The target was an alpha-1,2-fucosyltransferase from Helicobacter, an enzyme that adds fucose to sugar chains. The site was a patch of helices and loops, rich in tryptophan and isoleucine, with polar and charged residues alongside. The binder was a nanobody of 118 residues.

Target sequence: MLNSKESTFLHIRRGDYLEGNWELGITYYRRALKELLKRVENPSIFVFCVDKDFARSFDIGYPVKIVQSDYSLHYEDMILMMHCKNAIIANSTYSWWAAYLNSNPHKLIIAPSPWIHSIQGSDNIIPESWIKVRSQK

Starting nanobody: ELQLVESGGGLVQAGGSLTVSCAASGFTFRFSMMHWSRQAPGKERELVATIITEEFIAYADTVKGRFTISRDNAKNTLYLQMNSLKPEDTAMYYCARASRDGDYADYWGQGTQVTVSG

Here is the predicted structure of the unmutated complex.
């Protein structure tokens, strides 16, 4: 993983279609992938998600490796994510911190915008140097 | 074991100021994104302010410039300083923790009532 070419973590937060939060899903990740591929040649993408079956349902049209870990996102997963060279994060505190604490000086971090649908200014959560990608349809 | 306990609510005159606080326990407070939300009678709960660090804070347009969210990680305490209060700020104010999997809250406090009279 860490020795892979342009290692990039991709965090998929658990979706619950009954909660009506599913619109962030595949379309955001496909847009984020497009932005990544504009800037990074042949990245190795590692998917982090507590629900591995749900993660397998996300076909972004590019090869990924689903990281095999316990069902919870805990300290060990965060260390792996922090040592990737780039990131595609969810609107999730967990992946936000993993990206923020990443020490790669050339890191490319792609984040969903808006961060919180009900607050128009919620993009203030997103550091200025990160690349914003539309999270809505 | 997880607890969020709000305090500091009360009655205040329009134009006045009030600070509410939230004592947190049972989780790693300093790495959690925290929200203040409010619910007026007959209305849905609305997100008012959110904070991940003192550098990364967002507000609803209705309170921007008047309210200040802050946190003290040493005391595991979240604050909301409310200035230039209006009668429409009257609501039950809730401390909430953002879900690790998303930006929606996965735990809520019991709330503290803020009443602004004209």
């Amino acid at each position: 993983m860490l020795n892979s070419k342009e290692s990039t973590f991709l965090h998929i937060r658990r979706g619950d279609y009954l909660e009506g939060n599913w619109e962030l899903g595949i379309t955001y990740y496909r847009r984020a992938l497009k932005e990544l591929l504009k800037r990074v040649e042949n990245p190795s993408i590692f998917v982090f998600c507590v629900d591995k079956d749900f993660a397998r349902s996300f076909d972004i049209g590019y090869p990924v490796k689903i990281v095999q870990s316990d069902y919870s996102l805990h300290y060990e997963d965060m260390i792996l994510m922090m040592h990737c060279k780039n990131a595609i994060i969810a609107n999730s505190t967990y992946s936000w911190w993993a990206a923020y604490l990443n020490s790669n000086p050339h890191k490319l971090i792609i984040a969903p915008s808006p961060w919180i649908h009900s607050i128009q200014g919620s993009d203030n959560i997103i550091p200025e140097s990160w690349i914003k990608v539309r999270s809505q349809k | 074991e997880l607890q969020l306990v709000e305090s500091g609510g009360g009655l205040v005159q329009a134009g006045g100021s009030l600070t509410v606080s939230c004592a947190a326990s049972g989780f790693t407070f300093r790495f959690s994104m925290m929200h203040w939300s409010r619910q007026a009678p007959g209305k849905e709960r609305e997100l008012v302010a959110t904070i991940i660090t003192e550098e990364f804070i967002a507000y609803a347009d209705t309170v921007k410039g008047r309210f200040t969210i802050s946190r003290d990680n040493a005391k595991n305490t979240l604050y909301l300083q409310m200035n230039s209060l209006k009668p429409e700020d009257t609501a039950m104010y809730y401390c909430a923790r953002a879900s690790r999997d998303g930006d929606y809250a996965d735990y809520w406090g019991q709330g503290t009532q803020v009443t602004v009279s004209g």

Every structure and binding effect described here was computed, and none was measured. Residues are numbered sequentially along each chain, not by an antibody scheme.

In the starting model, the nanobody's CDR2 lay against the target's Trp96, Trp97 and Ile125, while CDR1 met Thr93, Trp97 and Trp115. CDR3 reached the target's Ser92 and Ile116, and the framework residue Leu47 rested on the target's Ile116 and Ile119. A script chose the swaps, and each trial was built on and compared with the working design, meaning the best one so far.

The first trial, E55L in CDR2, scored far below the starting design. The binder's Glu55 had only grazed the target's Tyr100, yet with leucine there the nanobody could not be placed reliably. That faint contact does not explain so large a loss.

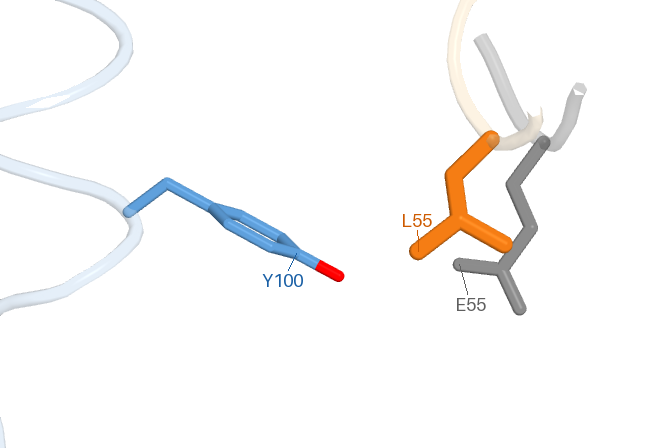
E55L near the target's Tyr100, with the variant overlaid on the earlier pose, the old side chain in gray, the new one in orange and the target in blue. The close-ups each come from a single predicted structure, whose polar contacts are dashed; some don't hold up in repeat predictions, and the text doesn't count them.

F31L, in CDR1, was predicted to destabilize the complex severely. The binder's Phe31 had lain against the target's Trp97 and hydrogen-bonded to it through its backbone, whereas the variant had no dependable pose. Leucine is also hydrophobic, but it may be a poor substitute for a flat ring beside a tryptophan.

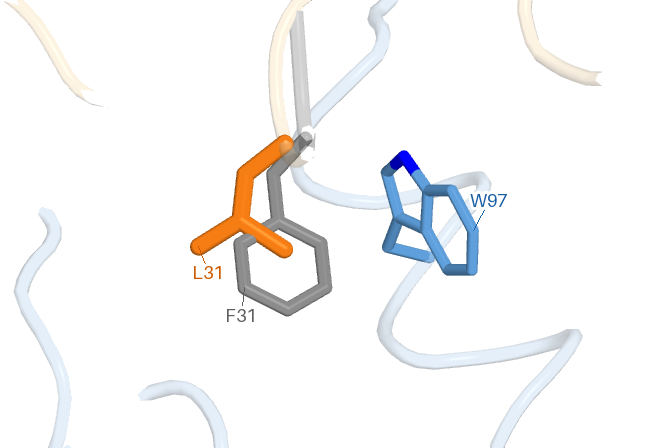
F31L and the target's Trp97, with the variant overlaid on the earlier pose.

A58T also scored far below the start. Ala58, in CDR2, had rested its methyl group on the target's Ser122, and with threonine the binding arrangement became uncertain. There may have been too little room for a branched side chain.

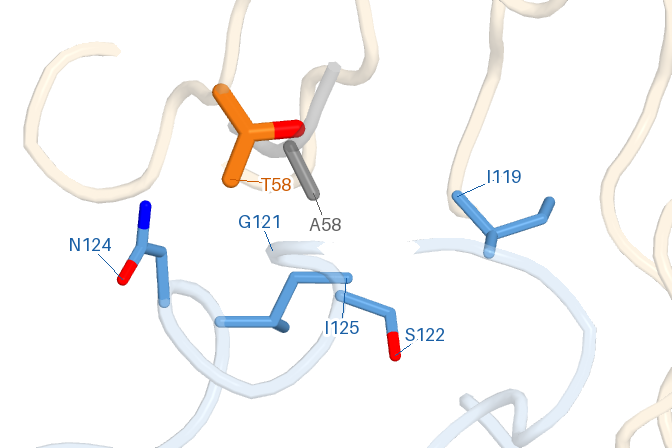
A58T among the target's Ile119, Gly121, Ser122, Asn124 and Ile125.

The CDR2 pair I52F+T53L was predicted to be strongly destabilizing. The binder's Ile52 had nestled among the target's Thr93, Trp96, Trp97 and Ile125, with its neighbor Thr53 against Trp97. No trustworthy pose emerged for the variant. Both swaps added bulk, so crowding is plausible, but neither can be blamed individually.

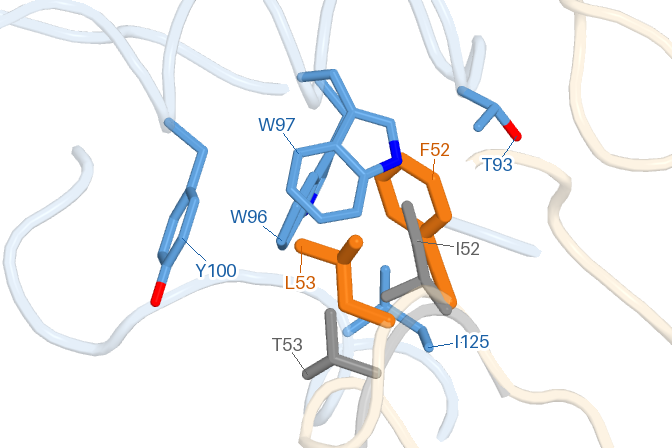
I52F+T53L overlaid on the earlier pose, with the target's Thr93, Trp96, Trp97, Tyr100 and Ile125.

F56R+A98N scored above the start and became the working design. In CDR2, Phe56 had touched the target's Trp96, Tyr100, Ile125 and Pro127. Arginine kept all but Tyr100, and added a hydrogen bond to the backbone of Asn124 and a salt bridge to Glu128. Its long stem can lie on a nonpolar surface while its charged tip reaches polar partners.

In CDR3, Ala98 had brushed the target's Thr93, while Asn98 made no consistent contact. The binder's Thr53 also gained packing against the target's Trp96. The contacts make arginine an appealing explanation, but this trial did not separate the swaps.

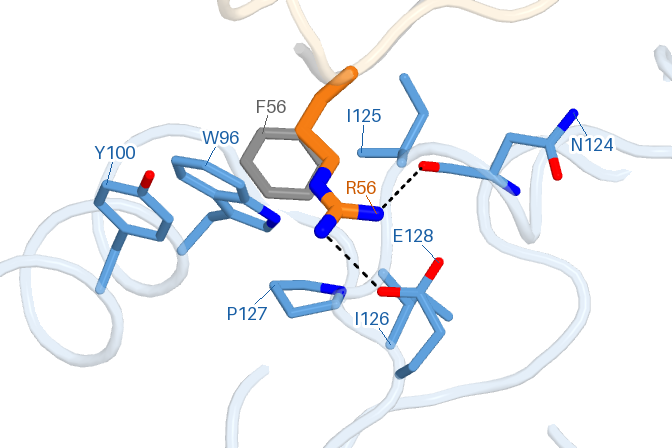
F56R with the target's Trp96, Tyr100 and the stretch from Asn124 to Glu128.

Reversing that charge with R56E put the score far below the working design. The nanobody no longer had a well-defined placement. Glutamate could not donate arginine's hydrogen bond to the target's Asn124, and it would probably be repelled by Glu128.

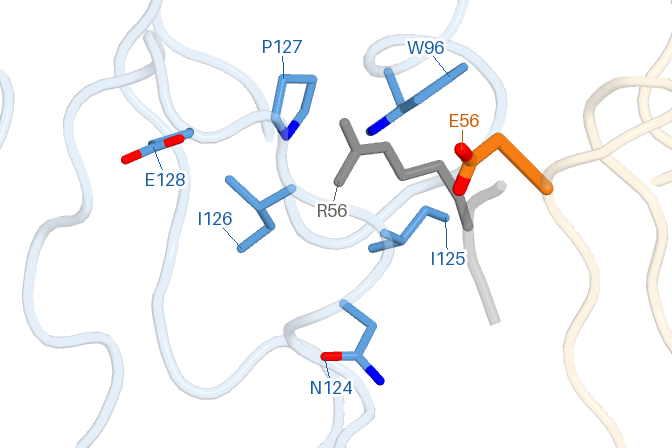
R56E with the target's Trp96 and the stretch from Asn124 to Glu128.

M33L, in CDR1, was predicted to destabilize the complex greatly. Both methionine and leucine sat against the target's Thr93, so the contacts offer no explanation. Methionine's slender, flexible chain may simply have fitted the space better.

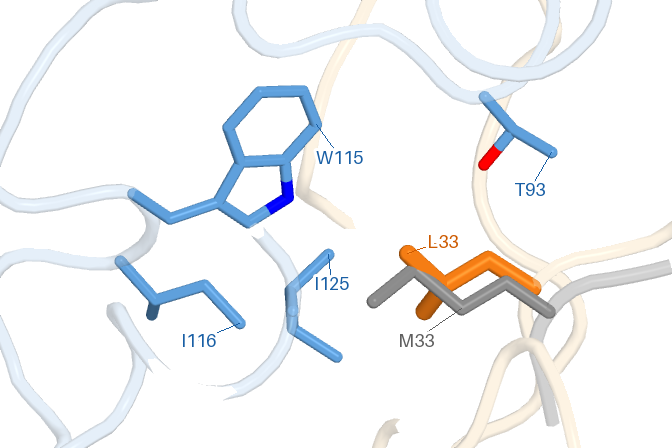
M33L near the target's Thr93, Trp115, Ile116 and Ile125.

With R56Y, the design scored far below its parent. Tyrosine preserved the packing against the target's Trp96, Ile125 and Pro127, but lost the bonds to Asn124 and Glu128. Around the target's Ile116, the binder's Leu47 and Thr50 lost contact while Asp103 gained it. The result suggests that packing alone could not replace arginine's polar interactions.

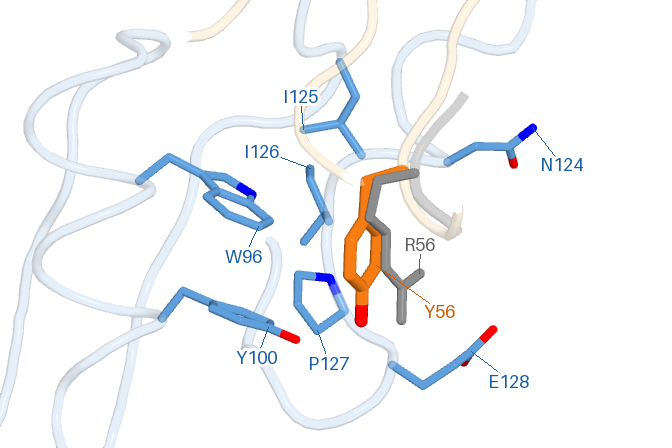
R56Y beside target residues including Trp96, Asn124, Ile125, Pro127 and Glu128.

M33Q scored below the working design. Glutamine stayed against the target's Thr93, as methionine had, and added a hydrogen bond to it, but the binder's Thr50 lost touch with the target's Ile116. Taking a polar amide out of water has a cost, and the new bond may not have repaid it.

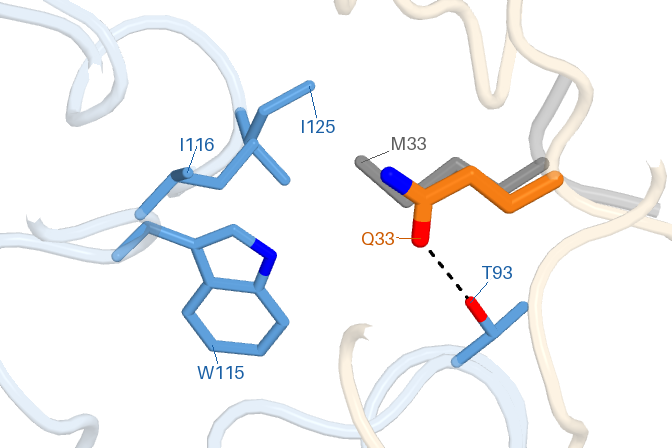
M33Q near the target's Thr93, Trp115, Ile116 and Ile125.

A large destabilization was predicted for A58H. Where alanine had fitted against the target's Ser122, histidine left the complex without a credible pose. With threonine and histidine both faring badly, a tight space at this position seemed the likeliest reading.

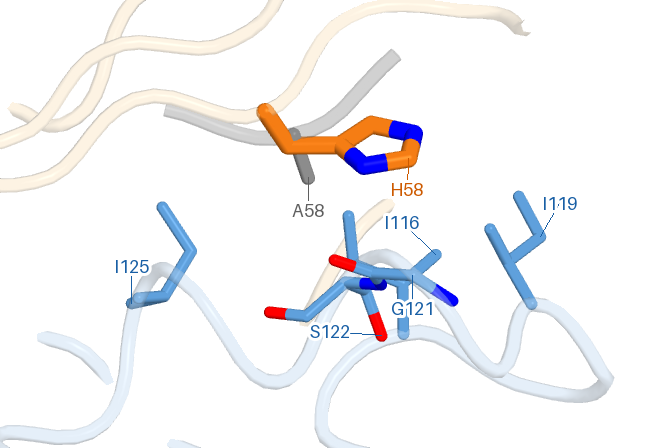
A58H among the target's Ile116, Ile119, Gly121, Ser122 and Ile125.

I57Y, in CDR2, scored above the working design and was carried forward alongside F56R+A98N. Isoleucine and tyrosine both only skimmed the target's Asn124 and Ile125, so direct contacts do not account for the gain. The ring might have helped support the nanobody's own local structure.

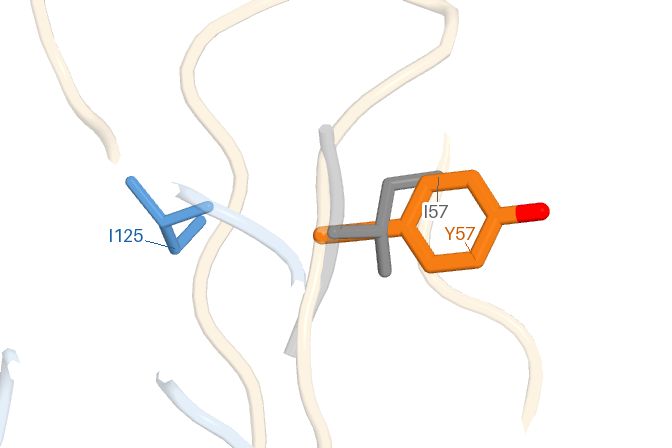
I57Y beside the target's Ile125.

R56L was predicted to destabilize the new working design's complex substantially. In that design, Arg56 lay on the target's Trp96, Ile125 and Pro127 and bonded to the Asn124 backbone, although the salt bridge was not evident. Leucine retained only Trp96 and Pro127. The binder's Thr50 picked up the target's Ile125, and its Arg100 made a backbone hydrogen bond to the target's Ser92, but these apparently did not compensate for a shorter, wholly nonpolar side chain.

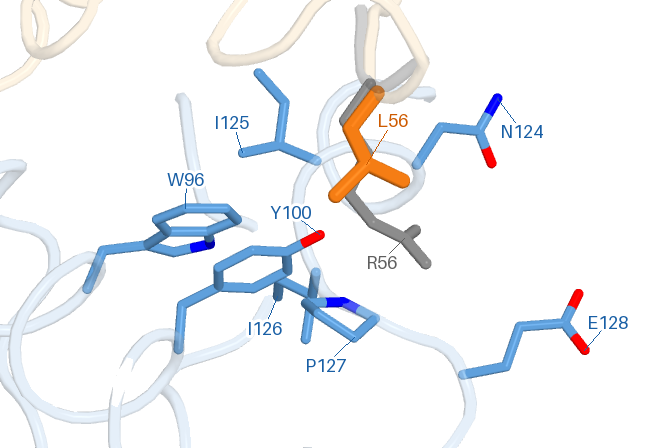
R56L beside target residues including Trp96, Asn124, Ile125 and Pro127.

F31Y scored about level with the working design and was not kept. Tyrosine reproduced phenylalanine's packing and backbone hydrogen bond with the target's Trp97, consistent with the aromatic ring being the important feature. The backbone of the binder's Arg100 also gained hydrogen bonds to the target's Ser92, Thr93 and Tyr94, with no net benefit predicted.

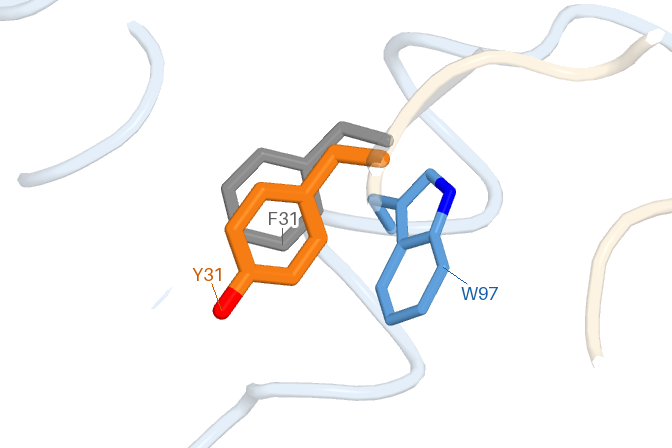
F31Y beside the target's Trp97.

Y57R was predicted to destabilize the complex. Arginine made the same glancing contact with the target's Asn124 and Ile125 as tyrosine. Nearby, the binder's Arg56 came away from the target's Trp96, while Thr50 gained contact with Ile125. A positive charge next door may have unsettled Arg56, or the tyrosine ring may have been missed.

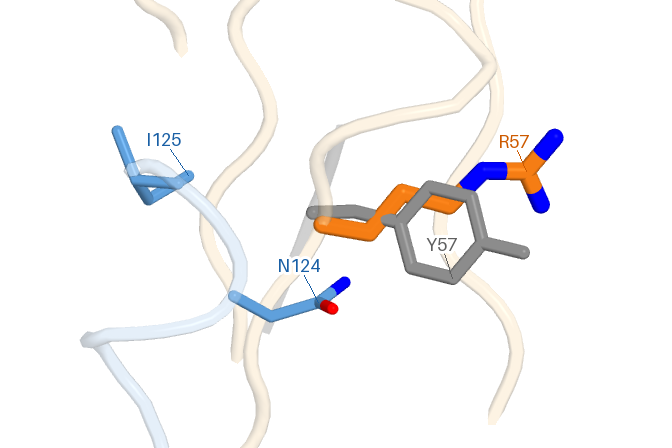
Y57R near the target's Asn124 and Ile125.

F31R+D103G scored far below the working design. The nanobody adopted a different pose, in which Arg31 had no lasting contact and Phe31's hold on the target's Trp97 was gone. In CDR3, Asp103 had lacked a steady partner in the working design, and Gly103 only brushed the target's Arg13 and Asp16. Losing the ring fits the earlier results at position 31, but glycine could also have loosened CDR3.

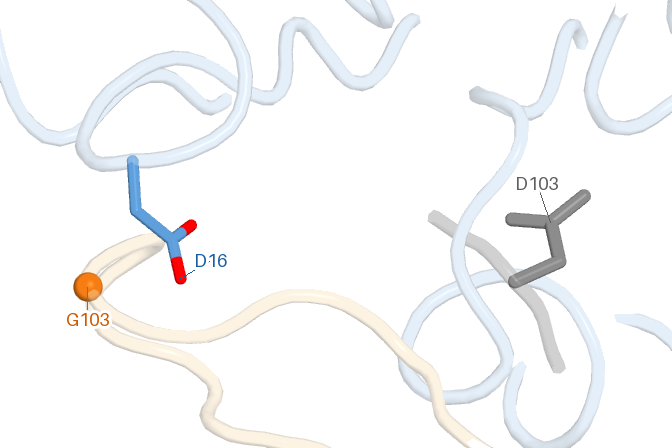
D103G near the target's Asp16, with the earlier binder overlaid on the variant's pose.

The combination R56W+R100D scored below the working design. Tryptophan spread over the target's Trp96, Ile125, Ile126 and Pro127 but gave up the hydrogen bond to Asn124, and the binder's Thr50 gained contact with Ile125. In CDR3, Arg100 had only grazed the target's Arg13 and Ser92, whereas Asp100 used its backbone to bond to Ser92 and to the backbone of Thr93. A gain in one loop may have partly offset a loss in the other, though neither swap was tried alone.

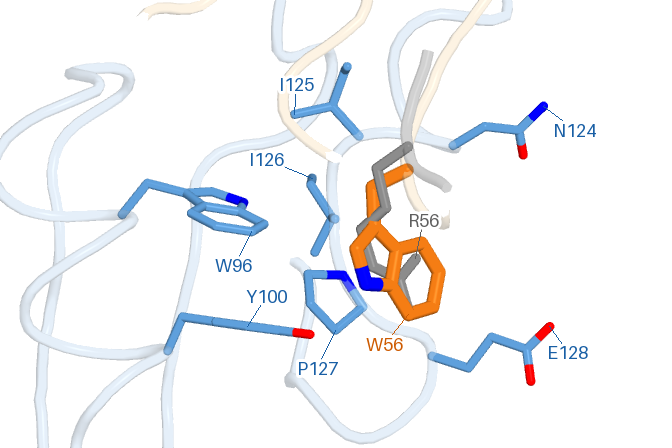
R56W with the target's Trp96, Tyr100 and the stretch from Asn124 to Glu128.

R56I was predicted to destabilize the complex sharply. Isoleucine touched the target's Trp96, Tyr100 and Ile125, but lost arginine's contact with Pro127 and its bond to Asn124. Elsewhere, the binder's Met33 reached the target's Trp115, Thr50 reached Ile125, and the Arg100 backbone bonded to Ser92. Once again, scattered gains did not seem to make up for the missing polar tip.

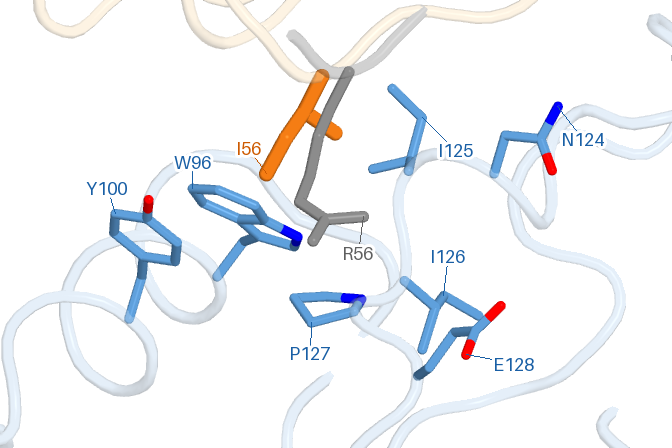
R56I beside target residues including Trp96, Tyr100, Asn124, Ile125 and Pro127.

R100E was predicted to stabilize the complex and joined the working design. In place of arginine's faint contact with the target's Arg13 and Ser92, the backbone of Glu100 hydrogen-bonded to Ser92 and to the backbones of Thr93 and Tyr94. The binder's Asp101 gained a backbone hydrogen bond to the target's Arg13, although Arg56 lost its packing against Trp96.

Removing a positive charge near the target's Arg13 may have let CDR3 settle more comfortably. Similar backbone bonds had formed with Arg100 in the F31Y trial without improving the outcome, which suggests that the charge itself mattered.

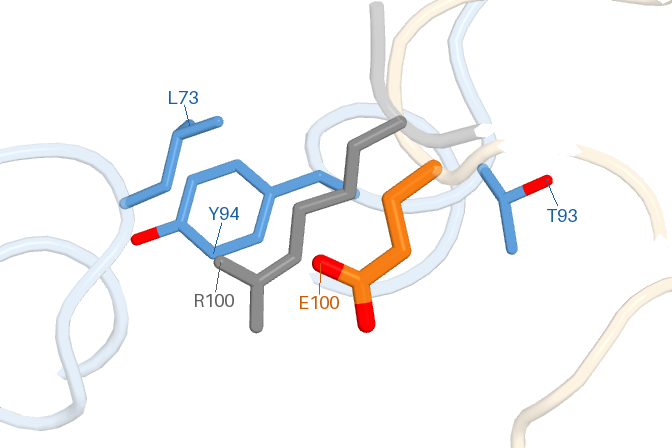
R100E near the target's Leu73, Thr93 and Tyr94.

The best design overall carried F56R+I57Y+A98N+R100E. It scored far above the start, and its interface was predicted with confidence.

Final nanobody: ELQLVESGGGLVQAGGSLTVSCAASGFTFRFSMMHWSRQAPGKERELVATIITEERYAYADTVKGRFTISRDNAKNTLYLQMNSLKPEDTAMYYCARNSEDGDYADYWGQGTQVTVSG

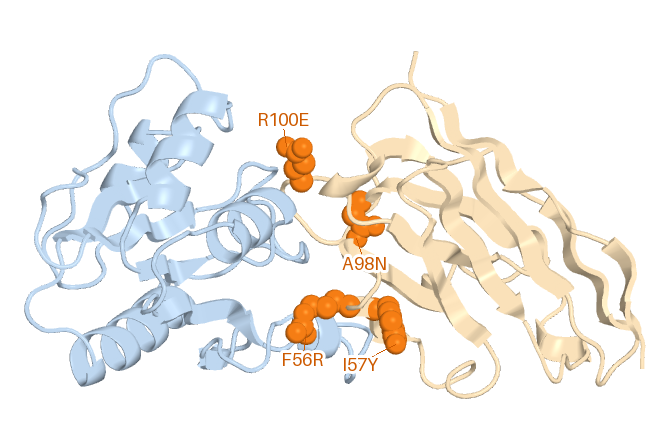
The whole final complex, with the target in pale blue, the binder in pale orange and the side chains that differ from the start as orange spheres.

For this target, the predictions favored a closely fitted hydrophobic center with polar attachments on either side. At the center, binder position 31 did best with an aromatic ring, phenylalanine or tyrosine, against the target's Trp97. Methionine was preferred to leucine or glutamine at 33, beside the target's Thr93. The binder's Ile52 and Thr53 covered the target's Trp96 and Trp97, and a small alanine at 58 suited Ser122. The binder's Leu47 and Thr50 met the target's Ile116, though neither was varied.

On one side, the predictions favored arginine at binder position 56, which in the final model combined packing, a hydrogen bond to the target's Asn124 and a salt bridge to Glu128. Tyrosine was preferred at 57, where its backbone also bonded to Asn124 in that model. On the other side, glutamate was favored over arginine at 100, with the CDR3 backbone bonded to the target's Arg13, Ser92, Thr93 and Tyr94. The binder's Asn98 was never assessed alone.

The changes to avoid, by these predictions, were extra bulk at 58 or at 52 and 53 together, loss of the ring at 31, leucine at 55, arginine at 57, and an acidic, aliphatic or aromatic replacement for Arg56.